# Shaping an antibody Fv against an mRNA interferase

This site on an mRNA interferase from the Terrabacteria group poses a problem of mixed chemistry. Loops and helices present proline, aromatic rings and aliphatic side chains among arginines and aspartates, so a binder has to cover greasy surface while accommodating the charges beside it.

Target sequence: MTERSLRPWQVWWVDFNPRIGHEQAGLRPAVVISTAFECALPNGLTIVVPCTNTDRSLPYQPRLGSLNQPTFAMCDHVKSISQQRLRRRHSARITPEEIDRIKFALRGIIDIN

Starting Fv: VH: QVQLVQSGAEVKKPGSSVKVSCKASGGSVSKQLLSWVRQAPGQGLEWMGWIHSFLEATNYAQKFQGRVIITADESSNTAYMELNSLKSEDTAVYYCAKLDVVVQLGGGLKLVYFINIWGQGTMVTVSS VL: DIVLTQTPLSLPVSLGDQASISCRSSQSLQLGEGINGLHWYLQKPGQSPKLLIYKATDRASGVPDRFSGSGSGTDFTLKISRVEAEDLGVYFCSQVDQSPRITFGAGTKLELK

In silico complex, binder last:
Amino acid sequence: MTERSLRPWQVWWVDFNPRIGHEQAGLRPAVVISTAFECALPNGLTIVVPCTNTDRSLPYQPRLGSLNQPTFAMCDHVKSISQQRLRRRHSARITPEEIDRIKFALRGIIDIN
Amino acid sequence: QVQLVQSGAEVKKPGSSVKVSCKASGGSVSKQLLSWVRQAPGQGLEWMGWIHSFLEATNYAQKFQGRVIITADESSNTAYMELNSLKSEDTAVYYCAKLDVVVQLGGGLKLVYFINIWGQGTMVTVSS
Amino acid sequence: DIVLTQTPLSLPVSLGDQASISCRSSQSLQLGEGINGLHWYLQKPGQSPKLLIYKATDRASGVPDRFSGSGSGTDFTLKISRVEAEDLGVYFCSQVDQSPRITFGAGTKLELK
Repeated sequence: MTERSLRPWQVWWVDFNPRIGHEQAGLRPAVVISTAFECALPNGLTIVVPCTNTDRSLPYQPRLGSLNQPTFAMCDHVKSISQQRLRRRHSARITPEEIDRIKFALRGIIDIN
Repeated sequence: QVQLVQSGAEVKKPGSSVKVSCKASGGSVSKQLLSWVRQAPGQGLEWMGWIHSFLEATNYAQKFQGRVIITADESSNTAYMELNSLKSEDTAVYYCAKLDVVVQLGGGLKLVYFINIWGQGTMVTVSS
Repeated sequence: DIVLTQTPLSLPVSLGDQASISCRSSQSLQLGEGINGLHWYLQKPGQSPKLLIYKATDRASGVPDRFSGSGSGTDFTLKISRVEAEDLGVYFCSQVDQSPRITFGAGTKLELK
């Protein structure tokens, strides 16, 4: 079952259709940022950072060099989604350095002190 | 509080390059969104570009694209702006400046950026 | 490209006068309801610029309450209720877009009559 394999910092192909407002649309990579505890909750939700292949040179969209195409983690688009939108796990593993950059960017956006 | 201290005044010949340094204290240079802004004598302010080295992001004003290189060195806690192919029109005071960001909600997350902290400026004079 | 037009370019005053400086943007700087990305700086002779007002209306730390900012969208105003000698210098408006890319107004010189 896919939710049992869901863990923090995995990259998944996520279905963002239908599009709502200015949200990222279509099948796109996203980084799971939910804790292991939240991933295991029976509420069917997870918190992700959507990715884009468009380099907008934005400081809060750090580059993920571990994926085999140009990919940028849109930390300013962080959102909660249904786990049913997680279509398949991406084969890439993001590095500890990339994780640290995403964490740093999110701390600049979310008041979690 | 982050503070920014810049290198001293320089006199350069046309066609040469200048590299201005900006040393941070009270915080890591690599974790700041650092911008470079210049001001020709008696003129207004002109944005050149910025770097966030920890997030590996840079952006250059179109006017300076191809002539300016902005870098940071974490080991010395210093950022640099290098301007190549200098002309007399490049005579100016060069400032490094820290961009702050505040987060606002307005149909999603909105990031409001502004310069809060300025270095003291570095006069660069380009003359024959 | 966003262009900021300041008026007047020179503003002669007597100490104790009220002063008013205008900044007009070529595009709306409204980022959301009540949120405007327009900022004001004062540059005293021989000094770096210093932040006075950010988000059109918010005073920076240590800025006296005789400074107030107003406006929204494309039209913004900086007011000084009672000009003091330390207020003399050049005032710049500035905007930072979502990239973030920065532009400045040409400046308004506040000077004694």

All structures and outcomes here are a model's predictions, untested by experiment. HC and LC mark the binder's heavy and light chains, each numbered sequentially rather than by an antibody scheme. Every round starts from the running best and is judged against it.

## CDR-H2 at the helical face

Round 1 makes HC F54R, and the design ranks far worse. HC F54, in CDR-H2, lies against target D100, R101 and F104, with a backbone hydrogen bond to that arginine. The variant has no reliable pose, so the cause is an inference: it gives up aromatic packing and puts a positive charge beside another.

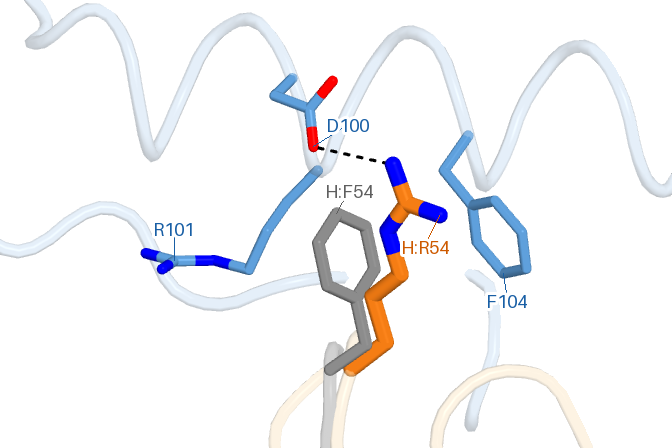
HC F54R beside target D100, R101 and F104, with the old side chain gray, the new one orange and target residues blue. Here and below, any dashes link polar atoms that lie close in one sampled model; the text goes by what most predictions agree on, which may be fewer bonds.

## CDR-H3 and the neighbouring heavy-chain loops

Round 2 pairs HC L109R with HC Y113N, and predicted binding is far weaker. Both sit in CDR-H3, the leucine against target I109 and the tyrosine over target P59 and Y60. The model cannot place the variant with confidence. Charged or small polar groups probably suit these nonpolar contacts poorly, though either mutation could be responsible.

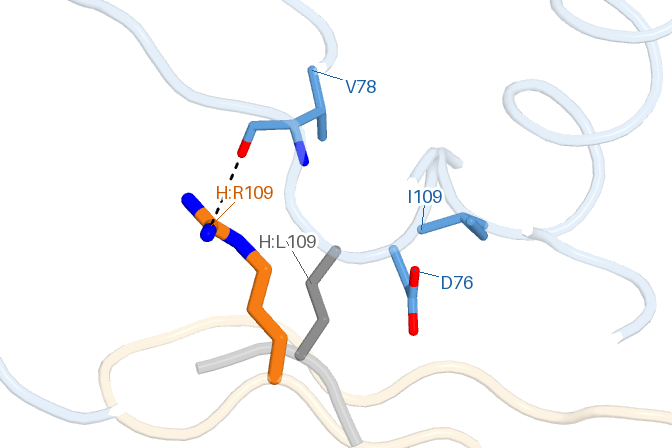
HC L109R with target D76, V78 and I109.

With HC K31I and HC L111I, round 3 ranks far worse. The CDR-H1 lysine rests on target F104, presumably through its flexible aliphatic stem, while the leucine meets target Y60. Isoleucine branches nearer the backbone than either and may fit badly, but no convincing complex emerges and the two effects cannot be separated.

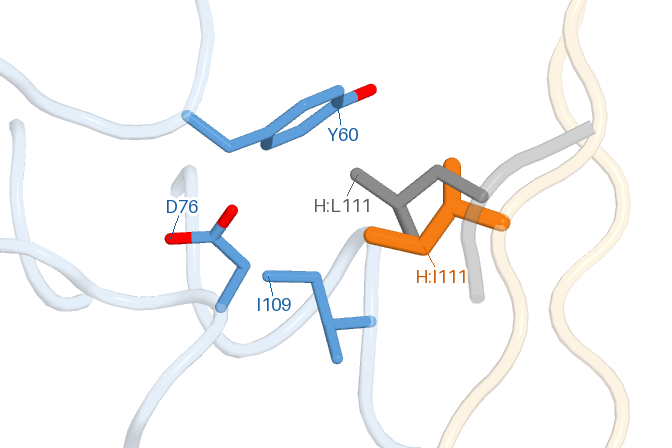
HC L111I, laid onto the earlier design's pose, with target Y60, D76 and I109.

Round 4 tries HC L111Y alone, which is expected to reduce affinity sharply. The leucine's contact with target Y60 gives way to an uncertain binding mode. A long, rigid ring may simply not fit the space that leucine fills.

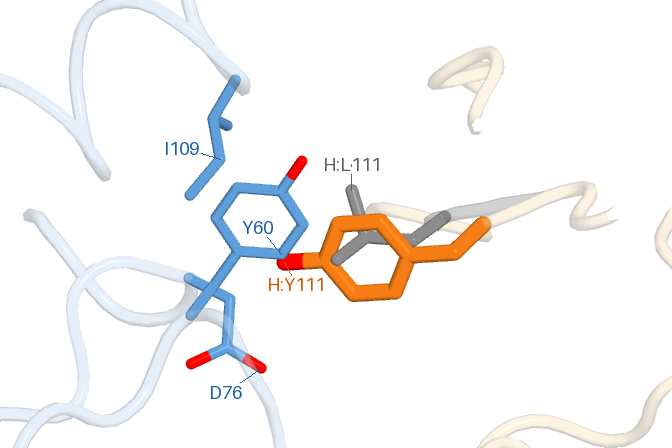
HC L111Y near target Y60, D76 and I109.

HC L55E and HC L109M, in round 5, make the Fv far less likely to bind, by the model. HC L55 in CDR-H2 bridges target P59 in the loop and target R101 and F104 in the helix, while HC L109 touches target I109. Burying a carboxylate looks costlier than swapping leucine for methionine, but with paired mutations and no trustworthy pose, that is only a suspicion.

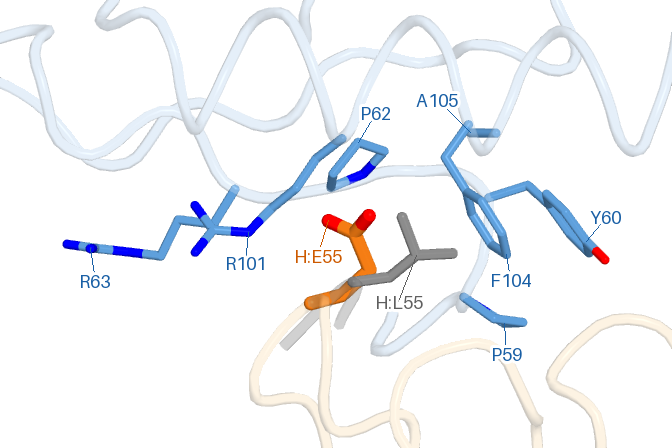
HC L55E, laid onto the earlier design's pose, among target residues including P59, Y60, R101 and F104.

## Around the target's proline loop

Round 6 introduces HC H52F, which is predicted to bind better and is carried forward. The CDR-H2 histidine contacts only target F104, whereas phenylalanine keeps that contact and also reaches target P59 and Y60. A larger, less polar ring plausibly fills the hydrophobic space between loop and helix better. Its neighbours adjust: HC L55 trades target P59 for A105, and HC F54 loses target D100.

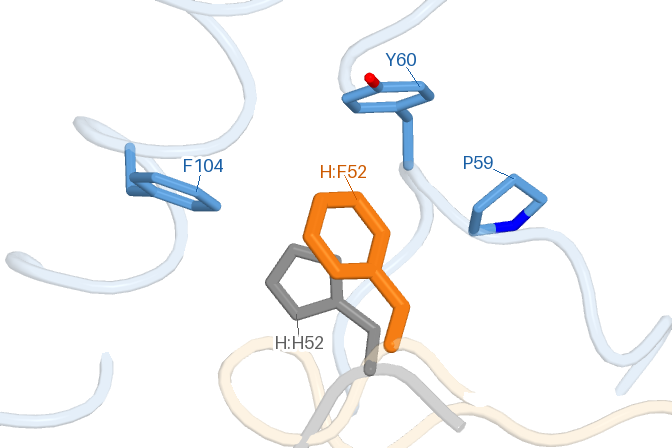
HC H52F with target P59, Y60 and F104.

Round 7 combines HC N59Q with LC P100L and ranks far worse. HC N59 in CDR-H2 only grazes target S57, and LC P100 in CDR-L3 sits against target P59. The variant's placement is uncertain, and these modest contacts do not explain so large a loss.

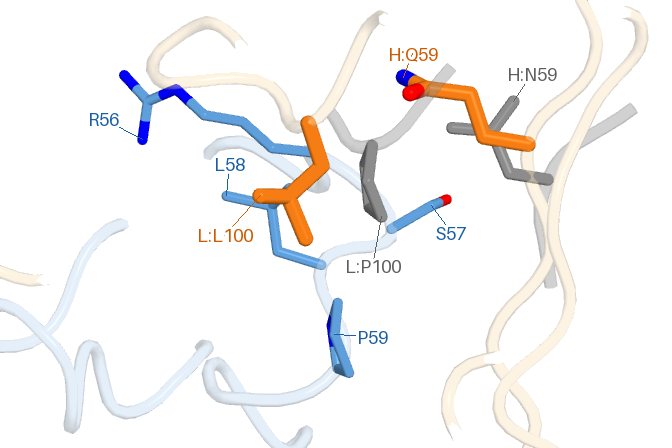
LC P100L and HC N59Q beside target R56, S57, L58 and P59.

In round 8, HC L33V and HC E56R leave predicted binding much weaker. HC L33 in CDR-H1 touches target P59, and HC E56 in CDR-H2 forms a salt bridge with target R101. No dependable pose remains. Turning an ion pair into a meeting of like charges is the likelier culprit, although the shorter valine may contribute.

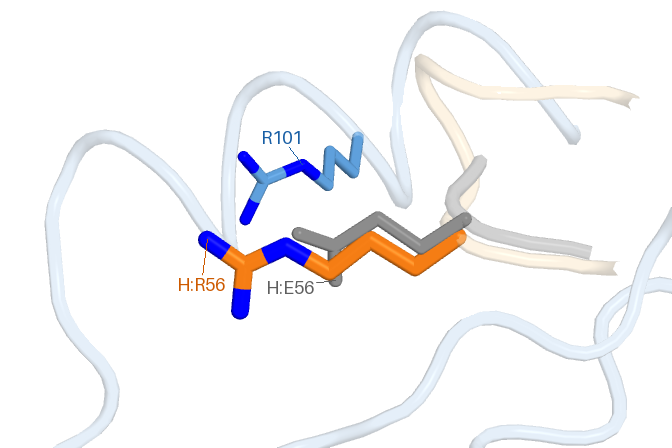
HC E56R with target R101.

Round 9 makes HC N59Q with LC P100I, and this design ranks better, becoming the running best. The longer glutamine now rests on target S57 and hydrogen-bonds to its backbone, while the isoleucine covers target L58 as well as P59. Elsewhere, HC L55 and HC A57 pick up target P59 as HC L33 and HC Y113 lose it. HC L111 gains target D76, and HC F52 leaves target Y60.

Fuller coverage of the loop probably helps, but neither mutation can take the credit alone. Only isoleucine versus leucine at LC 100 separates this round from round 7, so that choice matters in this background.

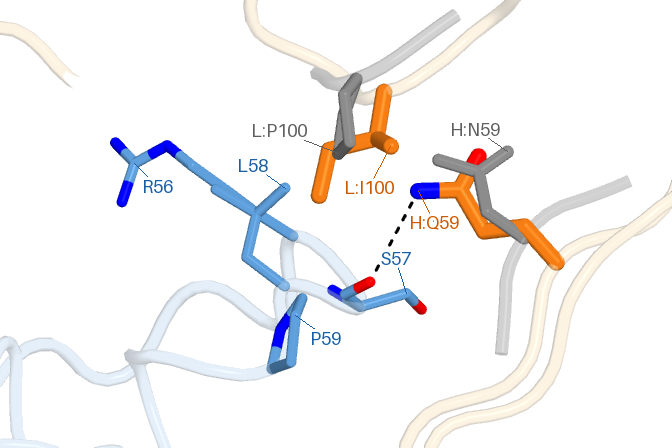
HC N59Q and LC P100I beside target R56, S57, L58 and P59.

## Around target Y60 and I109

Round 10 brings HC V101L and HC L109I, which together are expected to enhance affinity, and both are kept. In CDR-H3, HC L101 meets target Y60 as the valine did. HC L109 by now only brushes target D76 and V78, whereas isoleucine there settles against target D76 and I109, and HC L111 gives up a contact with the latter. Snugger aliphatic packing is a reasonable reading, with each mutation's share unknown.

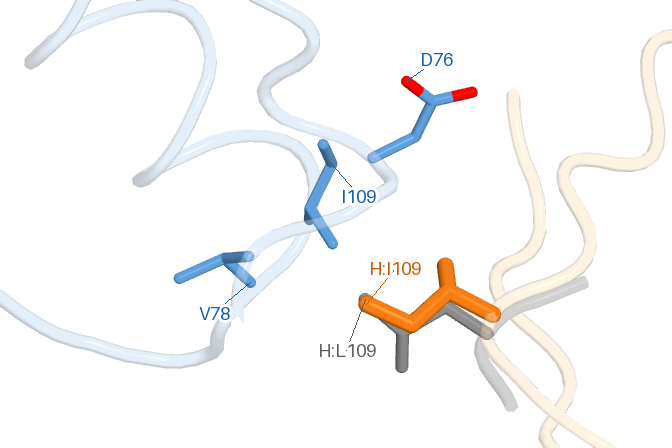
HC L109I with target D76, V78 and I109.

With HC L55D, in round 11, the Fv is predicted to bind far worse. The leucine is nestled among target P59, Y60, R101 and F104, and the aspartate variant finds no well-defined pose. Despite the nearby arginine, this position appears to need hydrophobic bulk rather than an acid, consistent with round 5.

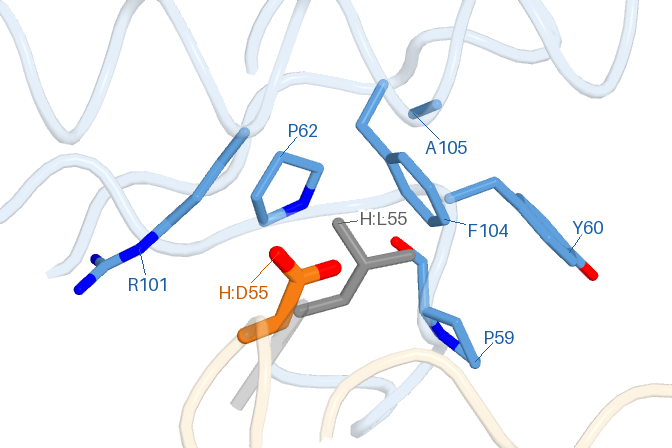
HC L55D among target residues including P59, Y60, R101 and F104.

Round 12, HC Y113I, ranks far worse. The tyrosine lies against target Y60, and with isoleucine the docking becomes unreliable. Together with the asparagine of round 2, this suggests that the ring's shape or reach matters, and hydrophobicity alone is not enough.

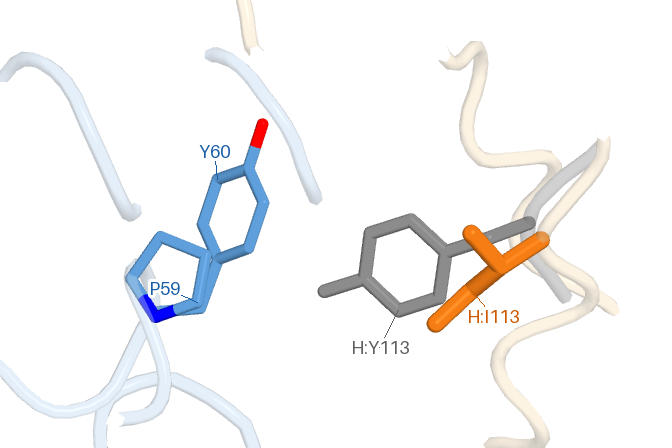
HC Y113I, laid onto the earlier design's pose, with target P59 and Y60.

Round 13 couples HC L55V with HC L101Y, and the model finds binding much less likely. Both leucines touch target Y60, and HC L55 also spans target P59, R101 and F104. Valine may fall short, or tyrosine may crowd a spot that accepts valine and leucine. There is no credible complex to decide between these.

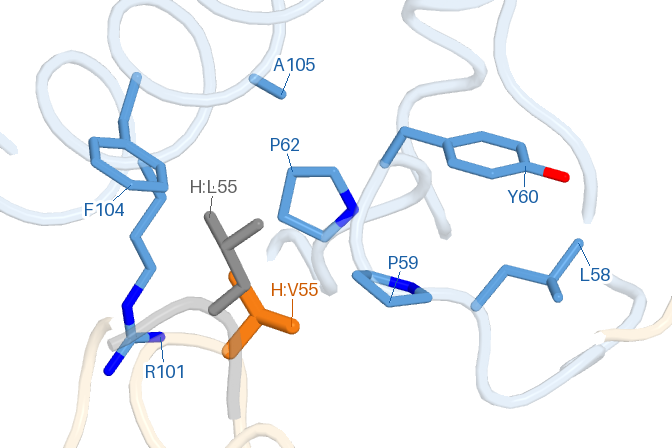
HC L55V among target residues including P59, Y60, R101 and F104.

## The rim of the interface

In round 14, HC T58W gives stronger predicted binding and joins the running best. Threonine and tryptophan alike only skim target S57 from this CDR-H2 position, so the contacts do not explain the gain.

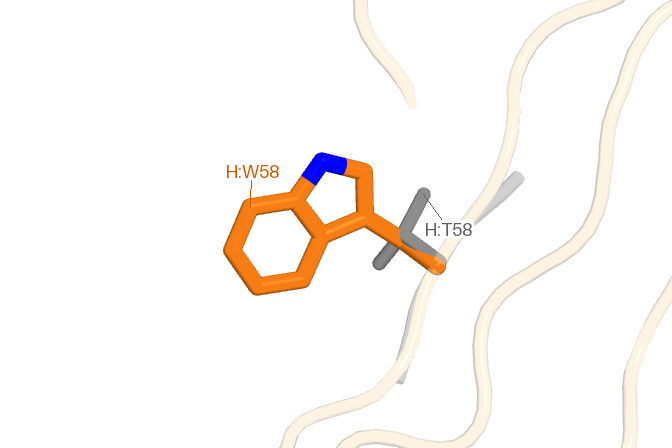
HC T58W, with no target residue close enough to draw.

Round 15 makes HC G106S, and predicted binding is essentially unchanged. Neither residue keeps a consistent contact with the target from this part of CDR-H3, which probably accounts for the indifference. The glycine stays.

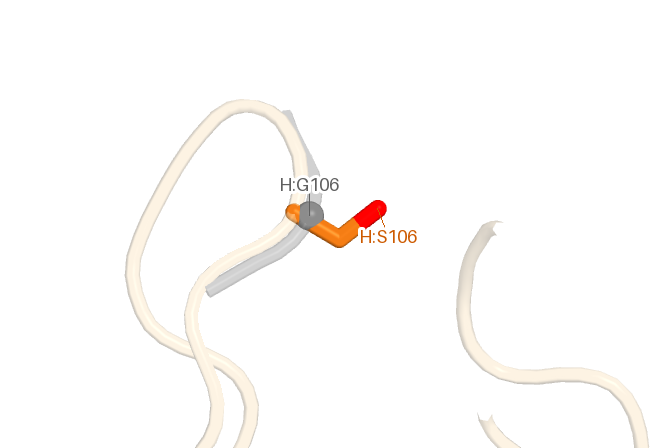
HC G106S, with no target residue near enough to be shown.

Round 16 combines HC G106S with LC I100L and ranks about the same, so neither is kept. The serine again has no steady partner, and leucine covers target L58 and P59 just as isoleucine does. Leucine is therefore tolerated here, and the loss in round 7 seems to depend on the surrounding sequence.

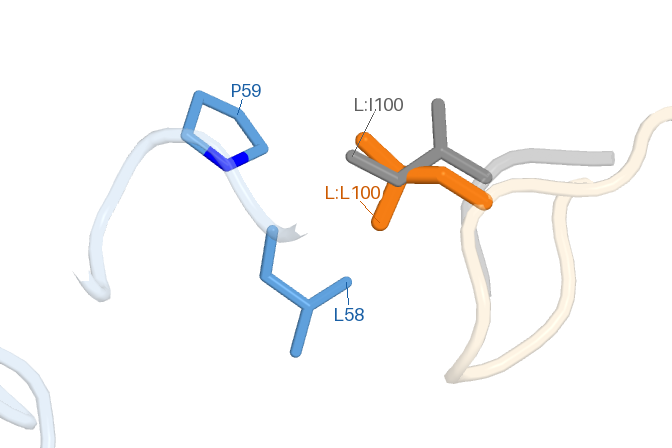
LC I100L with target L58 and P59.

## The interface as a whole

The best design overall is that of round 14, carrying HC H52F, T58W, N59Q, V101L and L109I together with LC P100I. It ranks far better than the start, and its interface is predicted with confidence.

Final Fv: VH: QVQLVQSGAEVKKPGSSVKVSCKASGGSVSKQLLSWVRQAPGQGLEWMGWIFSFLEAWQYAQKFQGRVIITADESSNTAYMELNSLKSEDTAVYYCAKLDLVVQLGGGIKLVYFINIWGQGTMVTVSS VL: DIVLTQTPLSLPVSLGDQASISCRSSQSLQLGEGINGLHWYLQKPGQSPKLLIYKATDRASGVPDRFSGSGSGTDFTLKISRVEAEDLGVYFCSQVDQSIRITFGAGTKLELK

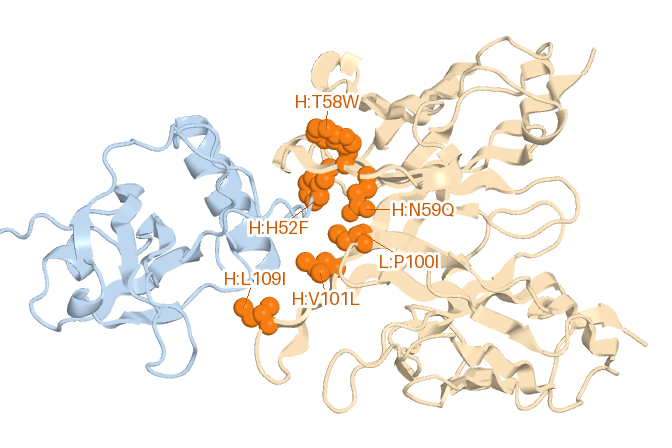
The whole final complex, with the target pale blue, the binder pale orange and side chains that differ from the start as orange spheres.

The predictions favor a hydrophobic CDR-H2 surface joining target P59 to target F104. HC W50 and A57 meet the proline, HC F54 meets the helix, and phenylalanine at HC 52 and leucine at HC 55 span both. Beside them, an acid at HC 56 pairs with target R101, and HC K31 leans on target F104.

In CDR-H3, they favor leucines at HC 101 and 111 and tyrosine at HC 113 around target Y60, with the aliphatic HC V103 and HC I109 against target I109. At LC 100, isoleucine covers target L58 and P59, and leucine matches it only in the later background. Tryptophan at HC 58 is favored for no evident reason. The case for HC Q59 is less certain, since it is never tested alone and its hydrogen bond is not among the final contacts.

The changes to avoid, by the model, are arginine at HC 54, an acid at HC 55, tyrosine at HC 111 and loss of the ring at HC 113. Paired mutations also cast doubt on reversing the charge at HC 56, shortening HC 55, or placing a ring at HC 101 or a charge at HC 109.